# Fitting a minibinder to coatomer subunit zeta

A surface that mixes exposed leucines with charged side chains asks two things of a binder: cover the greasy patches, and leave each charge with a partner or access to water. This largely helical site on coatomer subunit zeta, from the grass family, poses that problem to a three-helix minibinder of 67 residues.

Target sequence: METCPSVKNILLLDSEGKRVAVKYYSDDWPTLSAKLAFEKSVFTKTQKANAGTEVEIVMFDGQIVVYKFIQDLHFFVTGGEEENELILASVLQGFSDAVERLLKNMVDKRTALENLDMILLCLDEIVDGGIVLETEGREIAEKVSGHGLEGASSAEQTLVNALTQAREHFAKSLLM

Starting binder: MSRKEKILKRIVELVEEVQSIPPDHPQNAFILRQIRALYRRAGLSEKGRKAAEEFLEEREEWLKENQ

Computed backbone of the complex, before any changes:
């Protein structure tokens, strides 16, 4: 069976290697500690004197990592060694193009954090469950900018229940 | 899945993630910032928005006082 391209993670890190926005789609990193360790390793491996705007590729821990830098932001897309690196590069380019459009070409950490909602929604429009949905930056940015405020009341109730449970759990943990 | 449902699902996942780590873990602030960025885009009713704000204010205030 010919399968769709598969992405393992998408990372946006700052110039110190700290998370700005991350999404993982693979069980290769089952814990928060494993994710943080991978992020530190990939940041360290890709630290070069030549911080170019070109897409670069590195093989790392049996993974293909494609990356590029824009100002103080470091963009990464990871796939397994079996993936086509050109497809991963297209995902990376689509992500960075969409971000440039959404941030009106002010692609730096400060502006990204001020518009973190757009960045997070970008990740959701590009890849779902590891499957590539869209790689055209303009299309991604348009989908993020769209107005979709309608939805099922049951989905909102689920959130309210989760928030209530989280508050009760937190309050209980403080009494111990 | 609608845009609202996608946003709500993401927020629920983040709420679960924050519960899965100790209250003083350095990543709490990172997770809470993502929730705060997203909940206003979900088109929540007044009840839903208030619930999210109370959760965020409680956790953010605790972190400020204990970090």
């Amino acid at each position: 069976m010919e399968t769709c391209p598969s992405v393992k993670n998408i990372l946006l890190l700052d110039s110190e290697g700290k998370r700005v926005a991350v999404k993982y789609y693979s069980d290769d990193w089952p814990t928060l500690s494993a994710k943080l360790a991978f992020e530190k390793s990939v940041f360290t491996k890709t630290q070069k004197a030549n911080a170019g705007t070109e897409v670069e590729i590195v093989m790392f821990d049996g993974q293909i990592v494609v990356y590029k830098f824009i100002q103080d932001l470091h963009f990464f897309v990871t796939g397994g060694e079996e993936e086509n690196e050109l497809i991963l590069a297209s995902v990376l380019q689509g992500f960075s193009d969409a971000v440039e459009r959404l941030l009106k070409n002010m692609v730096d950490k400060r502006t990204a954090l001020e518009n973190l909602d757009m960045i997070l929604l970008c990740l959701d429009e590009i890849v779902d469950g590891g499957i590539v949905l869209e790689t055209e930056g303009r299309e991604i940015a348009e989908k993020v900018s769209g107005h979709g405020l309608e939805g099922a009341s049951s989905a909102e109730q689920t959130l309210v229940n989760a928030l209530t449970q989280a508050r009760e759990h937190f309050a209980k943990s403080l009494l111990m | 899945m609608s845009r609202k449902e996608k946003i709500l699902k993401r927020i629920v996942e983040l709420v679960e993630e924050v519960q899965s780590i100790p209250p003083d873990h350095p990543q709490n602030a990172f997770i809470l910032r993502q929730i705060r960025a997203l909940y206003r885009r979900a088109g929540l009713s007044e009840k839903g928005r208030k619930a999210a704000e109370e959760f965020l204010e409680e956790r953010e205030e605790w972190l400020k006082e204990n970090q």

However plausible they look, the structures and binding effects here are predictions, with no measurement behind them. Each mutant is built on the incumbent, the best design so far. Replacements are always in the binder, and the residues they touch belong to the target.

## L8A, Q27M and S45A

L8 rests against A155 and E156, Q27 hydrogen-bonds to target R19 and touches L32 and L36, and loop residue S45 hydrogen-bonds to E156. In predicted binding, the mutant is a large step backward. It cannot be placed reliably, so its contacts are unknown. Trimming two side chains around E156 may remove an anchor.

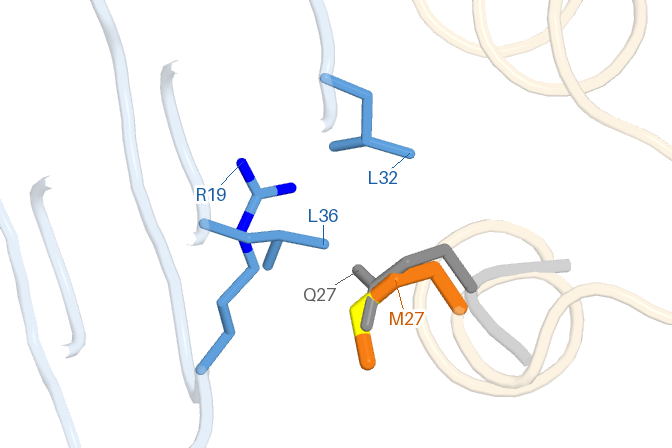
Q27M beside target R19, L32 and L36, with the old side chain gray, the new one orange and the target's residues blue. Each close-up shows one of several predicted models, with close polar atoms joined by dashes; the description keeps to bonds found in a majority of the models.

## K6Y and Q19Y

On helix 1, K6 forms a salt bridge with E125, and Q19 touches A166. These replacements yield a much looser binder in the model. Y6 meets L121 and hydrogen-bonds to D124, while Y19 adds H169. The new contacts apparently cannot repay the lost charge pair, though either ring could be responsible.

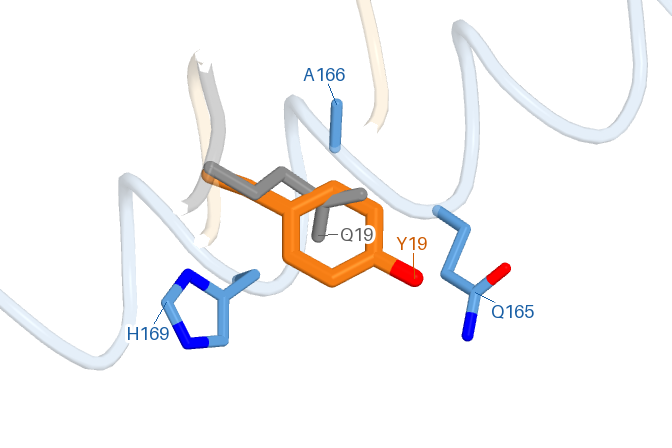
Q19Y beside target Q165, A166 and H169.

## K6F, I7V and L44I

K6 pairs with E125, I7 leans on L121, and loop residue L44 touches E156 and L159. The mutant shows sharply reduced predicted binding. F6 reaches L120, L121 and D124, but V7 leaves L121 and I44 leaves L159. Binder R10 also loses its salt bridge to D124, so poorer packing and lost charge pairs probably both contribute.

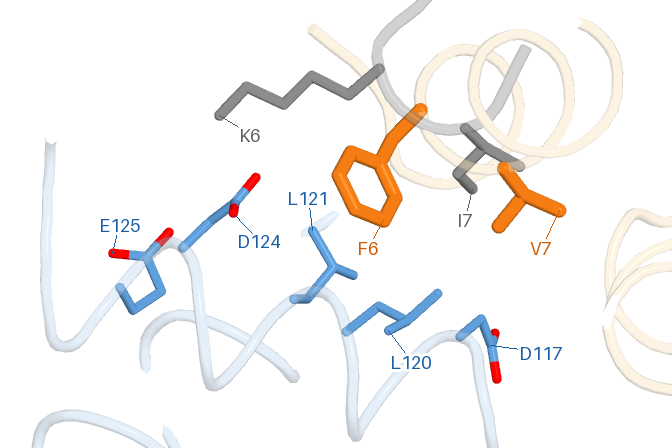
K6F and I7V among target D117, L120, L121, D124 and E125.

## E5L and S45E

E5, on helix 1, only grazes A152 and A155, while S45 holds E156 through both backbone and side chain. In the calculation, the pair appears to compromise binding severely. L5 settles against A152. E45 keeps the backbone bond but trades the hydroxyl for a negative charge beside E156, making repulsion a likely cause.

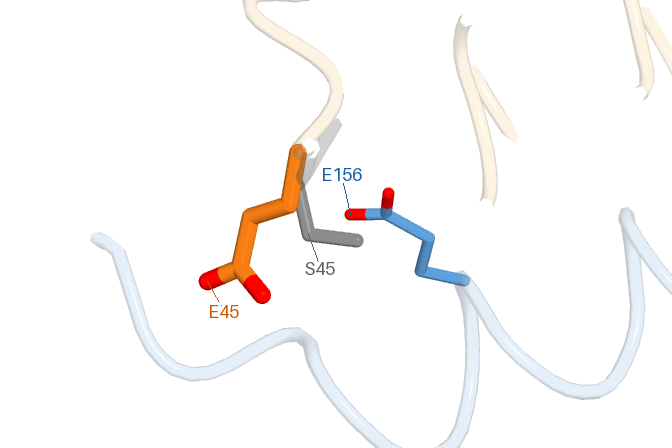
S45E beside target E156.

## L38D, A51S and F55A

L38, on helix 2, covers L120 and L121. On helix 3, A51 touches V160, and F55 lies across L163, A166 and R167. Set against the incumbent, the mutant's computed binding is far inferior. No dependable bound arrangement emerges, plausibly because a charge now faces leucines and a large ring is gone.

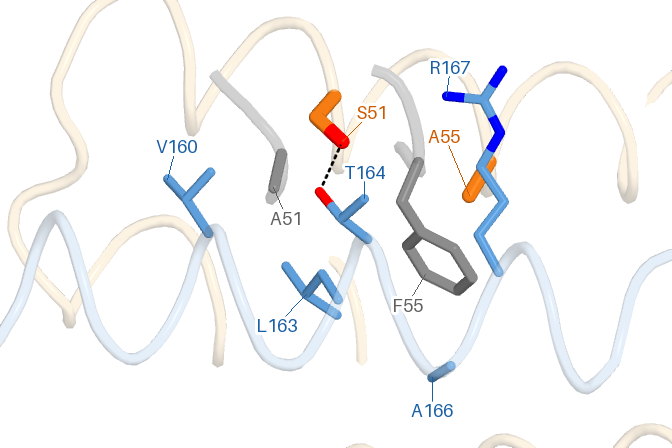
F55A and A51S near target V160, L163, A166 and R167.

## Q19D and Q34G

Q19 touches A166, and Q34, on helix 2, touches L120. The predicted consequence is strengthened binding. D19 keeps A166 and hydrogen-bonds to H169 through backbone and side chain, while G34 scarcely reaches the target. The histidine bonds are an appealing explanation, although removing bulk at 34 could also help. This mutant becomes the incumbent.

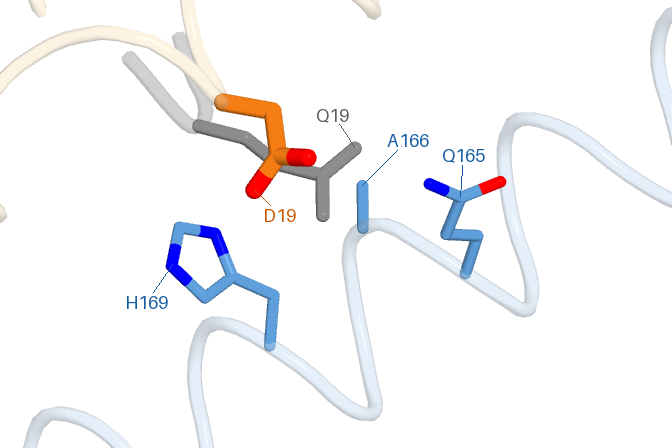
Q19D beside target Q165, A166 and H169.

## V15I and E58D

V15, on helix 1, touches A162 and L163. E58, on helix 3, pairs with R167 and rests on F170. For predicted binding, this is a step backward. I15 keeps the same partners, and D58 retains the salt bridge but loses F170. Binder D19 also loses its backbone bond to H169. The shorter acid may lack reach, or the larger isoleucine may nudge helix 1.

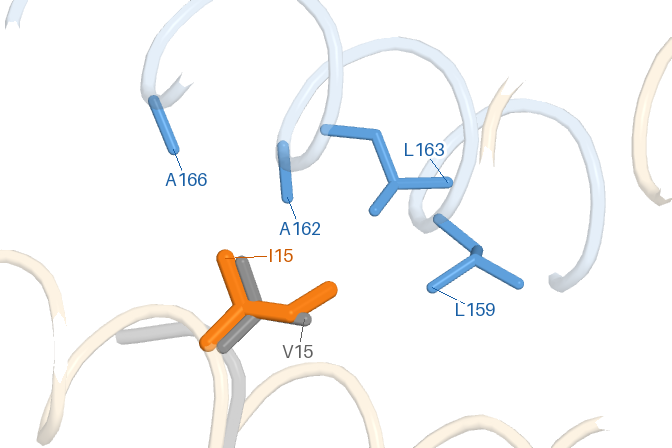
V15I among target L159, A162, L163 and A166.

## Q27D, F30Y and R33Q

Along helix 2, Q27 contacts target R19, L32 and L36, F30 covers target R19, V20 and V22, and R33 lies against L113 and L116. The replacements yield a binder expected to be much looser. Neither D27 nor Y30 holds a lasting contact, and Q33 merely brushes L113. This stretch seems to disengage, though no single replacement can be blamed.

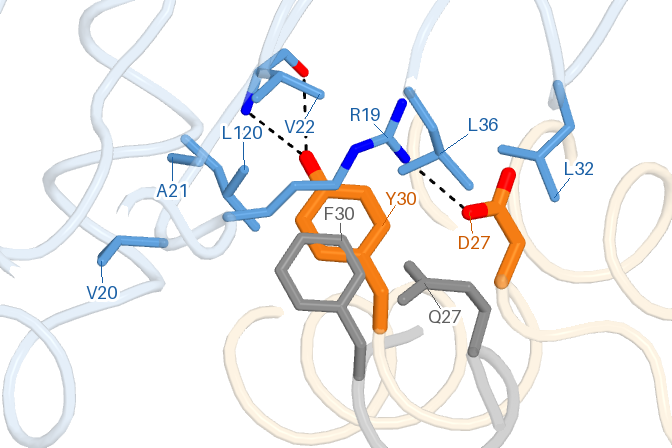
F30Y and Q27D with target R19, V20, V22, L32 and L36.

## E5M, I7F and S45Q

E5 skims A152 and A155, I7 touches L121, and S45 hydrogen-bonds to E156. The mutant shows greatly reduced binding in the model. Its position on the target is uncertain, so crowding at 7 and disrupted bonding at 45 are only guesses.

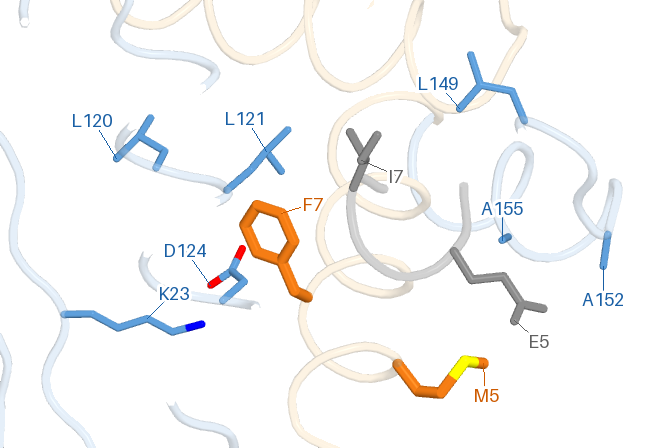
I7F and E5M laid onto the incumbent's pose, near target L121, L149, A152 and A155.

## A51L and F55Y

In the incumbent, A51 just brushes L163, and F55 spans L163, A166 and R167. This pair appears neutral for predicted binding. L51 reaches V160, L163 and R167, and Y55 keeps the ring's partners. Helix 3 seems to have room for both, but the added contact brings no clear gain, so the incumbent stays.

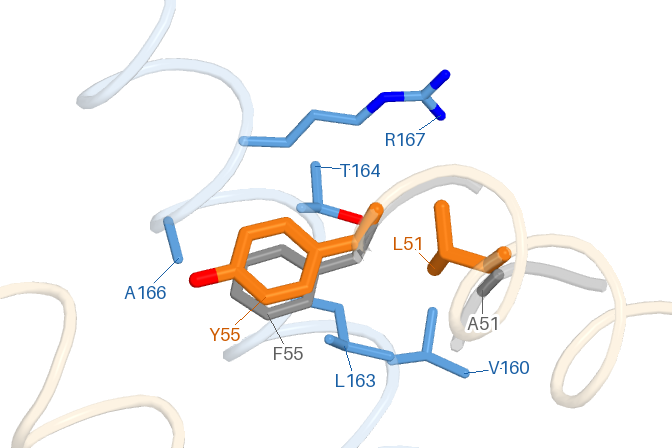
F55Y and A51L near target V160, L163, A166 and R167.

## I7W and F55Y

I7 sits against L121, and F55 against L163, A166 and R167. Compared with the incumbent, modelled binding is far inferior. Y55 keeps its partners and W7 adds L149, but binder R3 loses V144 and binder R41 loses L121. Since F55Y is tolerated alongside A51L, suspicion falls on tryptophan, whose bulk may displace its neighbors.

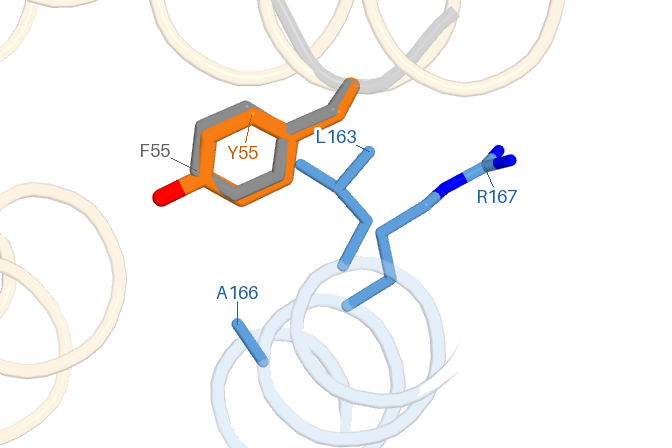
F55Y beside target L163, A166 and R167.

## F30N, A37L and W62F

F30 covers target R19, V20 and V22, A37 on helix 2 touches L116 and D117, and W62 on helix 3 meets F170 and L174. The computed consequence is stronger binding. N30 hydrogen-bonds to the backbone of V20, in a target strand, while L37 and F62 keep their predecessors' partners. An amide may suit exposed backbone better than a ring does, and leucine may fill more space beside L116. All three carry forward.

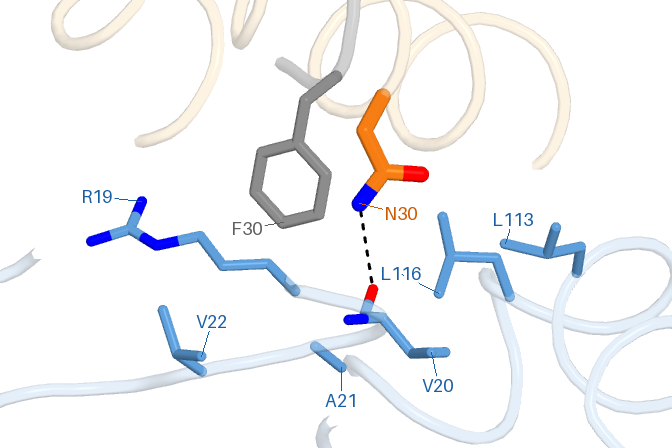
F30N near target R19, V20, A21 and V22.

## R3L and I11M

On helix 1, R3 hydrogen-bonds to the V144 backbone and touches G146 and H147, while I11 meets L159. In predicted binding, this is an improvement. L3 nestles against V144, G146 and H147, and M11 keeps L159. Binder R41 now bonds to the V144 backbone, and binder K4 to that of L149. Leucine may let this target loop settle closer, though methionine's share is unknown. Both join the incumbent.

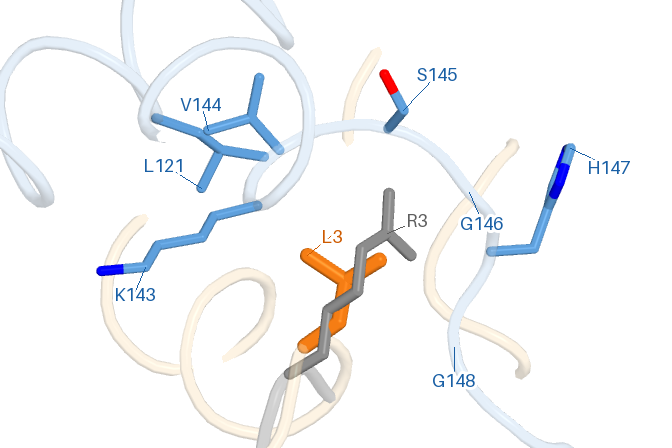
R3L beside target V144, G146, H147 and G148.

## D19L and G34D

D19 touches A166 and hydrogen-bonds to H169, while G34 hardly reaches L116 and L120. The replacements yield a far looser predicted binder. L19 keeps both neighbors without the hydrogen bond, D34 presses against L120, and binder N30 loses its bond to target V20. Lost polar bonds and a charge against leucine could each be costly.

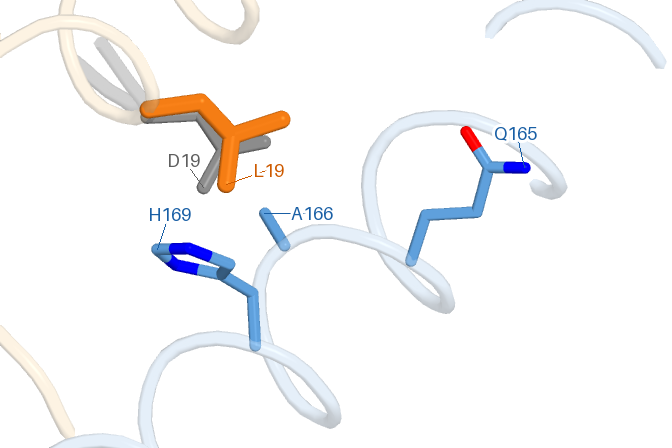
D19L beside target Q165, A166 and H169.

## D19E and R59L

D19 bonds to H169, and R59, on helix 3, lies against F170. The mutant shows reduced predicted binding. L59 still touches F170, but E19 bonds to the A166 backbone instead of H169. Binder P23 and E58 lose F170, and binder N30 loses its bond to target V20. Length may matter as well as charge at 19, though R59L could share the blame.

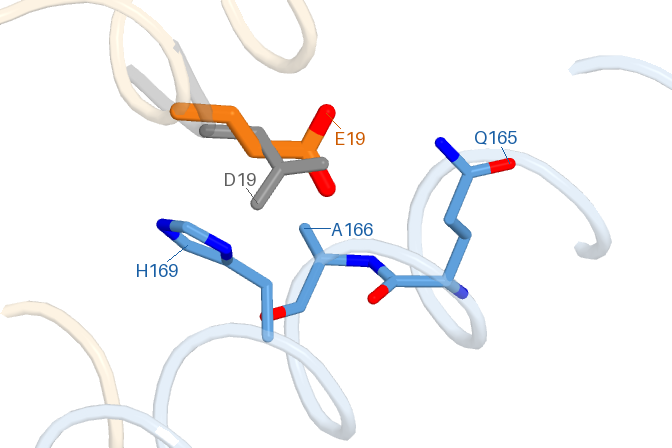
D19E beside target Q165, A166 and H169.

## The resulting design

The best design carries R3L, I11M, Q19D, F30N, Q34G, A37L and W62F. It is predicted to bind far better than the start, with a confidently modelled interface.

Final binder: MSLKEKILKRMVELVEEVDSIPPDHPQNANILRGIRLLYRRAGLSEKGRKAAEEFLEEREEFLKENQ

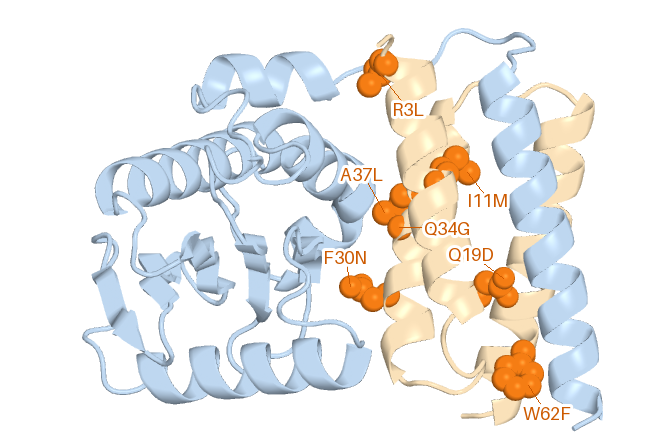
The whole final complex, with the target pale blue, the binder pale orange and side chains that differ from the start as orange spheres.

## What this target wants

Because every mutant combines replacements, preferences at single positions remain inferences. The predictions favor a hydrophobic face spanning the binder: I7 and L38 against L121, L37 against L116, M11 and L44 against L159, and L3 beside V144. Aromatic rings at 55 and 62 cover target L163 and F170, respectively.

Around that face, they favor matched charges, with binder K6 facing E125, R10 facing D124, R41 facing D117, and E54 and E58 facing R167. Short polar side chains supply hydrogen bonds: aspartate at 19 to H169, asparagine at 30 to the target V20 backbone, and serine at 45 to E156. Position 34 can do without a side chain.

The predictions argue against acids at binder positions 34, 38 and 45, rings at 6 and 7, longer side chains in place of D19, and stripping L8 or F55 to alanine. Extra contact tends to disappoint when an existing salt bridge or hydrogen bond is lost without a substitute.